Designing a minibinder against a Chitinophagaceae nuclear transport factor 2 family protein

The target was a nuclear transport factor 2 family protein from Chitinophagaceae.

Target sequence: MTTKELAIRLVDLCRNGKIEEAKEELFAQDIVSLEPYEGILPKETKGMDAIRRKAELFISMVENFYGSIISDPVVAGDYFSVAWDTDLQIKGEPRKTNSELCVYKTSAGKIISEQFFY

Starting binder: MSWKEEFLDVIDRLERFFDKHGNDPFARFFAIYVIELFVRRLKESGDEPAAKAASSILEEVYSNPGSNYRKIFKELRIQAESLPQ

Predicted starting complex, target first:
Amino acid sequence: MTTKELAIRLVDLCRNGKIEEAKEELFAQDIVSLEPYEGILPKETKGMDAIRRKAELFISMVENFYGSIISDPVVAGDYFSVAWDTDLQIKGEPRKTNSELCVYKTSAGKIISEQFFY
Amino acid sequence: MSWKEEFLDVIDRLERFFDKHGNDPFARFFAIYVIELFVRRLKESGDEPAAKAASSILEEVYSNPGSNYRKIFKELRIQAESLPQ
Repeated sequence: MTTKELAIRLVDLCRNGKIEEAKEELFAQDIVSLEPYEGILPKETKGMDAIRRKAELFISMVENFYGSIISDPVVAGDYFSVAWDTDLQIKGEPRKTNSELCVYKTSAGKIISEQFFY
Repeated sequence: MSWKEEFLDVIDRLERFFDKHGNDPFARFFAIYVIELFVRRLKESGDEPAAKAASSILEEVYSNPGSNYRKIFKELRIQAESLPQ
């Protein structure tokens, strides 16, 4: 799959809530996931298993989920990006919209890194 | 909390999401994401009958927007009880 094909497929799956299916289909097993800073979620997470543990931590923190909007992808070379807005309430916190830029690097028909900016 | 207790708690909160939101696309979106993670954790545990049962639930949710989510959450609780501490 080309970088553009990976981008279109990822957005399609994720818009339908199939986020883990997108990882299974499109992510390299040794993928690196980067948060913008060290917090409750680690700044760097390496490998598919660790990324799934990070996702499990995230869902455990959510009190209520109100919506998600994902932009069309922007593709440049071996990279693509999306804007991803999520309207949710974390346990013990007020409801808010979280906005992030997600940047993905591709190689050999797979996504090999994801990096989040917020 | 143990991993089992965490998933039972998530299933309880998910049922409350569904009770509040009904067949809302956002309740369905979050339910799919949670069930996907649960299925993958069951596969990792090596409990093949439980993983197969949970995978069947996930396929029903993928293909049927009108799924009976109350029944689905009850079935998910049964599968979660098979998880190791």

All structures and interface effects here were computed, not measured.

The first candidate put asparagine in place of both Phe26 and Glu36 of the binder's second helix. Phe26 had rested against the target's Phe65, Tyr66 and Gly67, while Glu36 hydrogen-bonded to the target backbone at Ile19, Glu20 and Glu21. It ranked far worse, with no reliable bound arrangement. Either loss could have been responsible, and the starting design remained the template.

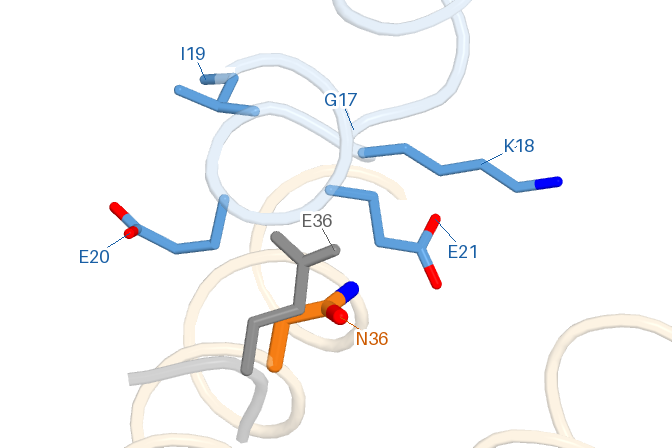
Asparagine in place of Glu36 near target residues Gly17 to Glu21, with the old side chain gray, the new one orange and the target blue. Only one of the repeated predictions is pictured each time, with dashes for its possible hydrogen bonds; a bond that most other predictions lack is treated as absent in the text.

Next came proline alone in place of Phe26, the ring beside the target's strand. This was a far better predicted binder and became the template. Pro26 still touched target Tyr66 and Gly67, and the binder's Arg40 gained contact with target Glu20. Proline may have steadied the start of the second helix.

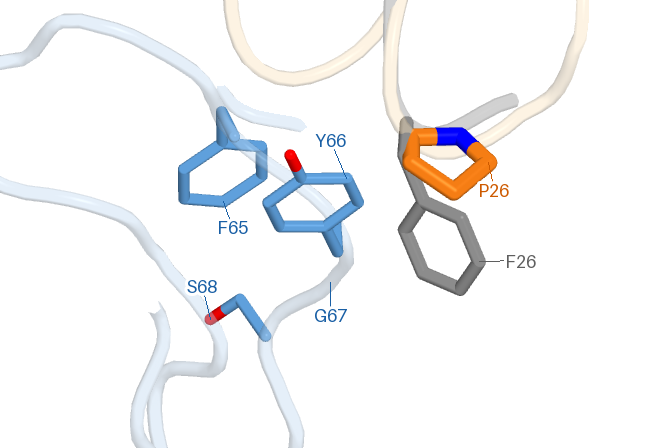
Proline in place of Phe26, beside target residues Phe65 to Ser68.

Another candidate had histidine in place of Arg40, which formed a salt bridge with target Glu24 but also lay near the positive Arg52. The ranking was essentially unchanged, so the template stayed. Histidine touched target Glu20 and Arg52, and losing an attraction and a repulsion together may have evened out.

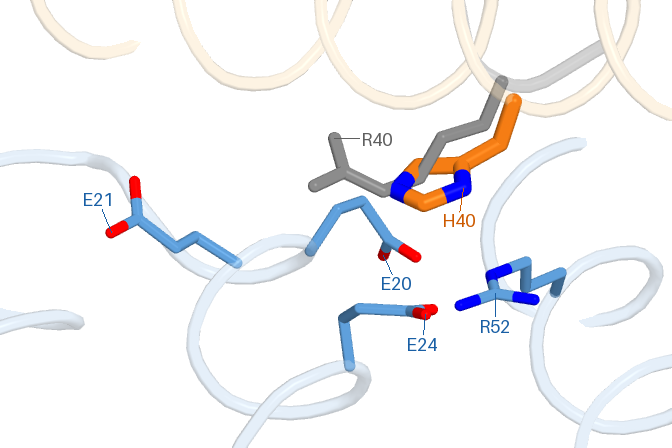
Histidine in place of Arg40, with target Glu20, Glu21, Glu24 and Arg52.

Then valine was tried in place of Glu36, the residue bonded to the target backbone at Ile19 to Glu21. The predicted effect was strongly negative, and no dependable complex emerged. A carboxylate can accept hydrogen bonds from backbone amides and valine's side chain cannot, which probably cost the binder an anchor.

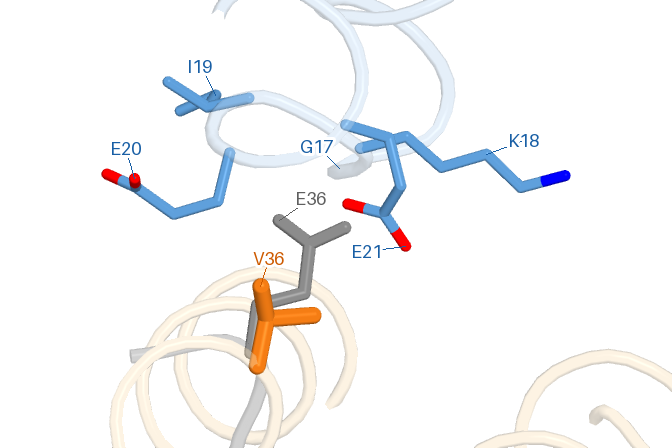
Valine in place of Glu36, facing target residues Gly17 to Glu21.

Threonine in place of Arg13, in the first helix, was combined with histidine in place of Arg40, the partner of target Glu24. Arg13 had hydrogen-bonded to the target backbone at Ile59, Ser60 and Val62, close to the like-charged Lys91. The pair was predicted to be tolerated, without displacing the template. Thr13 only grazed target Val62 and Glu63, so those bonds seemed dispensable here.

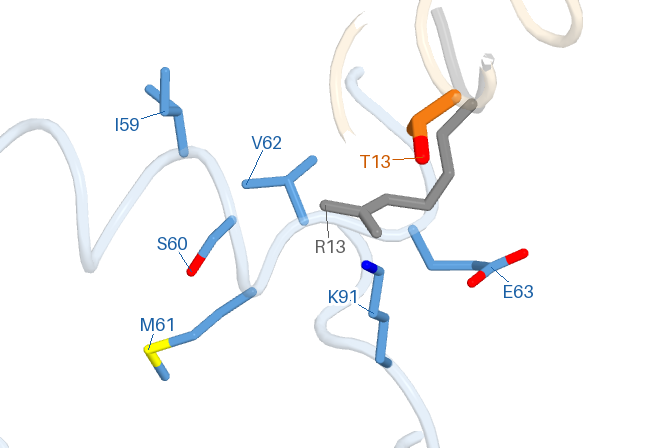
Threonine in place of Arg13, near target residues Ile59 to Glu63 and Lys91.

The following candidate carried valine in place of Phe30 and tyrosine in place of Arg41. Phe30 had covered the target's hydrophobic Ile59, Val62 and Phe65, and Arg41 had formed a salt bridge with target Glu56. It was a much poorer predicted binder, with no trustworthy placement. Reduced hydrophobic cover, the lost charge pair or both could explain that.

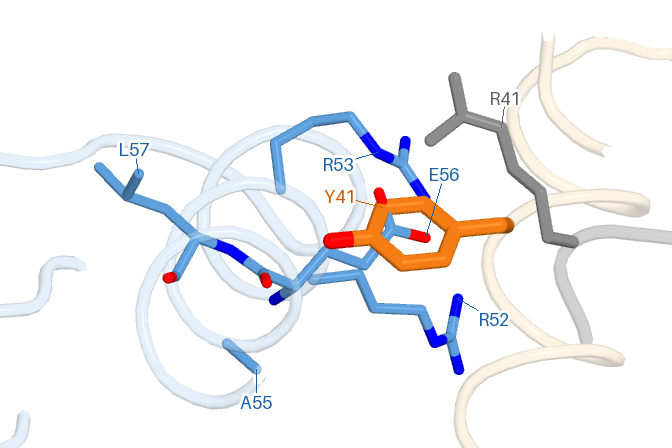
Tyrosine in place of Arg41, laid onto the earlier design's pose, near target Arg52, Arg53 and Glu56.

Tyrosine then went in place of both Val10, which touched target Ile59 and Ser60, and Arg40, which paired with target Glu24. This candidate ranked worse. Tyr10 hydrogen-bonded to the backbone of target Glu56 and Tyr40 to target Glu21, but the binder's Arg13 lost its bond to target Ser60. Despite their new bonds, the bulky rings may have disturbed the fit.

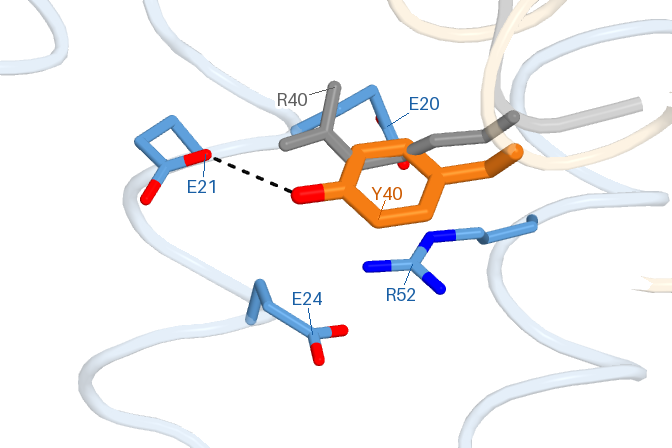
Tyrosine in place of Arg40, among target Glu20, Glu21, Glu24 and Arg52.

Next, glutamate in place of Arg40 accompanied arginine in place of Glu44. The old residues had formed salt bridges with target Glu24 and Arg53, respectively. The swap was predicted to be highly damaging. Glu40 paired with target Arg52 but sat near Glu24, while Arg44 approached that same Arg52. Both original bridges were gone, and the reversed charges probably suited this surface poorly.

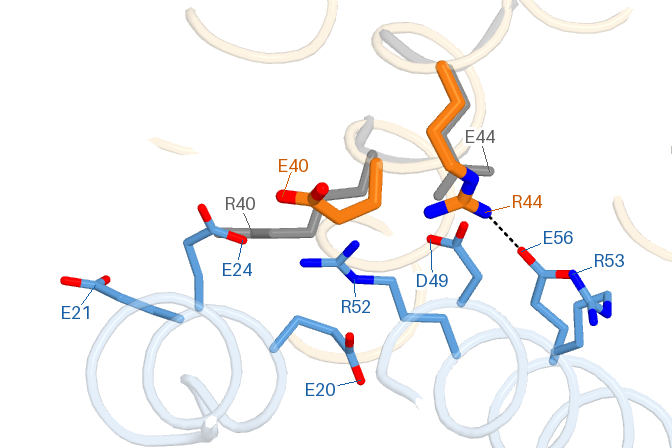
Glutamate in place of Arg40 and arginine in place of Glu44, near target Glu24, Asp49, Arg52 and Arg53.

Another candidate had phenylalanine in place of His21 and tyrosine in place of Phe29. His21 had just brushed target Tyr66, while Phe29 lay against target Arg15 to Gly17, Ile19, Phe65 and Ser68. The predicted effect was neutral, and the template stood. Phe21 packed against target Tyr66 and Tyr29 bonded to the backbone of target Cys14, but the binder's Ile32 left target Gly17, perhaps offsetting those gains.

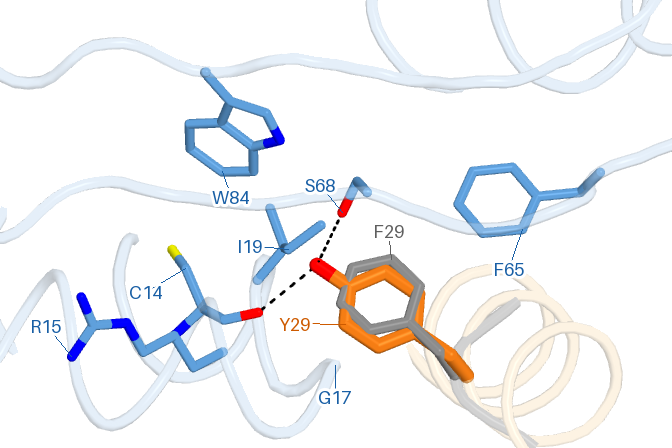
Tyrosine in place of Phe29, near target Cys14, Arg15, Gly17, Ile19 and Phe65.

Tryptophan was then tried alone in place of His21, at the fringe of target Tyr66. It was a poorer predicted binder. The larger ring did settle against Tyr66, so the contacts did not explain the decline.

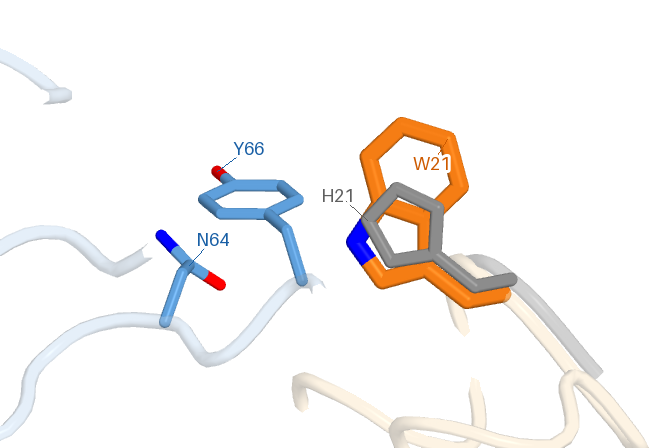
Tryptophan in place of His21, beside target Asn64 and Tyr66.

Valine in place of Trp3 came together with asparagine in place of Phe29. Trp3 had no lasting target contact, whereas Phe29 spanned the region from target Gly17 to Phe65. The combination was predicted to be advantageous and became the template. Val3 also stayed clear of the target, and Asn29 touched only Asn16 and Gly17. A ring at position 29 seemed unnecessary, though neither change could be credited alone.

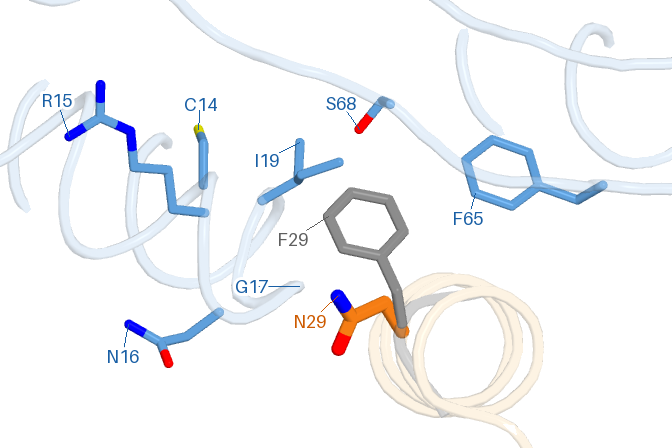
Asparagine in place of Phe29, near target residues Cys14 to Gly17, Ile19 and Phe65.

The next change was phenylalanine in place of Val10, which rested on target Ile59. It ranked far worse, and its position on the target was uncertain. Together with the earlier tyrosine, this suggested too little room for a ring there.

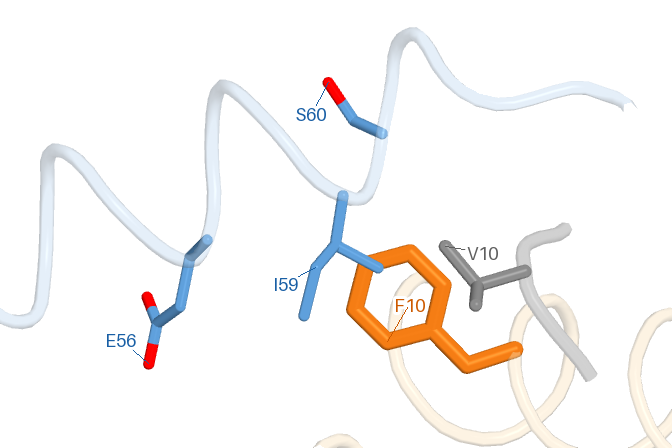
Phenylalanine in place of Val10, with target Glu56, Ile59 and Ser60.

Isoleucine in place of Glu6 was paired with asparagine in place of Tyr33. Glu6 had scarcely reached target Ser60, while Tyr33 contacted target Ile19, Glu20, Phe58 and Ile59. The predicted effect was positive, and this became the template. Ile6 packed against target Ser60, Asn33 touched only Ile19, and the binder's Ile32 reached target Lys18. Added packing at position 6 or less bulk at 33 may have helped.

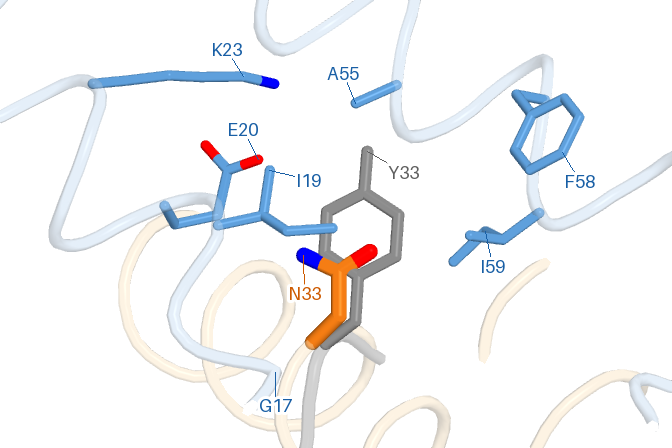
Asparagine in place of Tyr33, near target Ile19, Glu20, Phe58 and Ile59.

Threonine in place of Arg13 and valine in place of Glu36 were then tried together. The old residues had bonded to the target backbone, Arg13 at Ile59 and Val62, and Glu36 at Ile19 to Glu21. The candidate ranked worse. Both sets of bonds vanished, though the binder's Asn33 now bonded to the backbone of target Gly17 and Ile19. That may have partly compensated, since this complex kept a defined arrangement even with Val36.

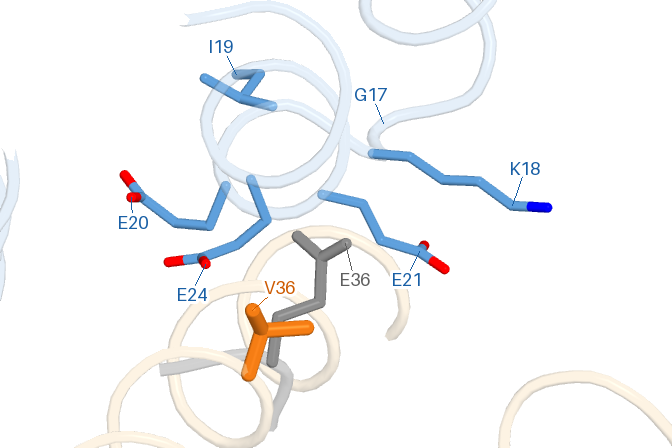
Valine in place of Glu36, alongside target residues Gly17 to Glu21 and Glu24.

Another candidate put isoleucine in place of Phe7, which lay against target Glu56 and Ile59, and aspartate in place of Asn33, which touched target Ile19. This was predicted to be very damaging and gave no convincing complex. A negative charge near target Glu20 may have been costly, as may the loss of the ring.

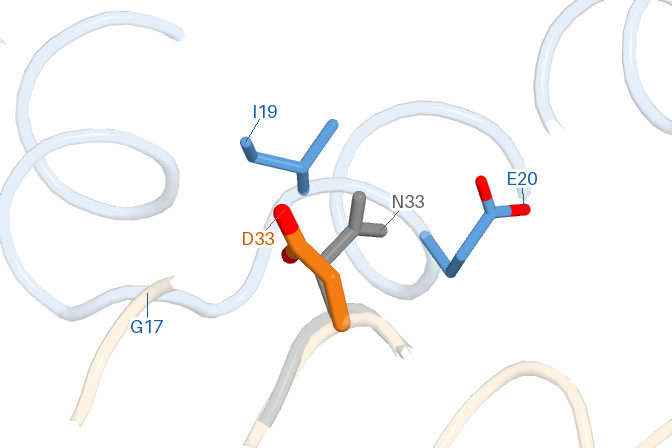
Aspartate in place of Asn33, with target Gly17, Ile19 and Glu20.

Valine in place of Arg13 was combined with asparagine in place of Arg41. Arg13 had bonded to the backbone of target Ile59 and Val62, and Arg41 had paired with target Glu56. The result was a much poorer predicted binder. Val13 touched only target Glu63, and Asn41 made a hydrogen bond to Glu56. Since shortening residue 13 had once been tolerated, the lost salt bridge was the likelier cause, though it was never tested alone.

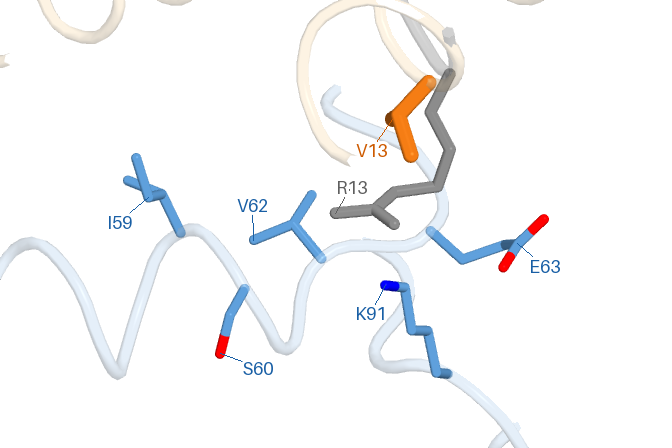
Valine in place of Arg13, near target Ile59, Ser60, Val62, Glu63 and Lys91.

The best design was therefore the template carrying Val3, Ile6, Pro26, Asn29 and Asn33, and it ranked far better than the start.

Final binder: MSVKEIFLDVIDRLERFFDKHGNDPPARNFAINVIELFVRRLKESGDEPAAKAASSILEEVYSNPGSNYRKIFKELRIQAESLPQ

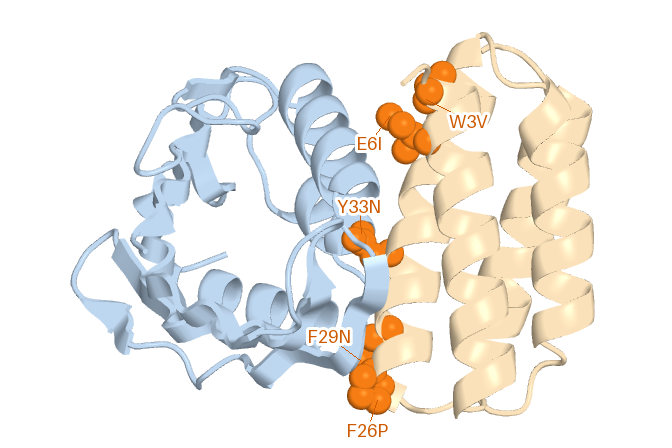
The whole final complex, with the target pale blue, the binder pale orange and the side chains that differ from the start as orange spheres.

For this target, the predictions favored hydrophobic cover around its Ile59, supplied by the binder's Phe7, Val10, Phe30, Val34 and Leu37, with position 10 kept small. They favored glutamate at binder position 36, bonded to the target backbone at Ile19 to Glu21, and proline at 26, beside target Tyr66 and Gly67. Small, neutral, polar residues at 29 and 33 and isoleucine at 6 also fared well, although each arrived with another change.

The best design kept the binder's Arg41 opposite target Glu56 and its Glu44 opposite target Arg53, while Arg13 and Arg40 seemed more replaceable. The predictions argued against rings at position 10, tryptophan at 21, removing the carboxylate at 36, reversing the charges at 40 and 44 together and, less certainly, an acid at 33. Extra contact alone did not make a better predicted binder.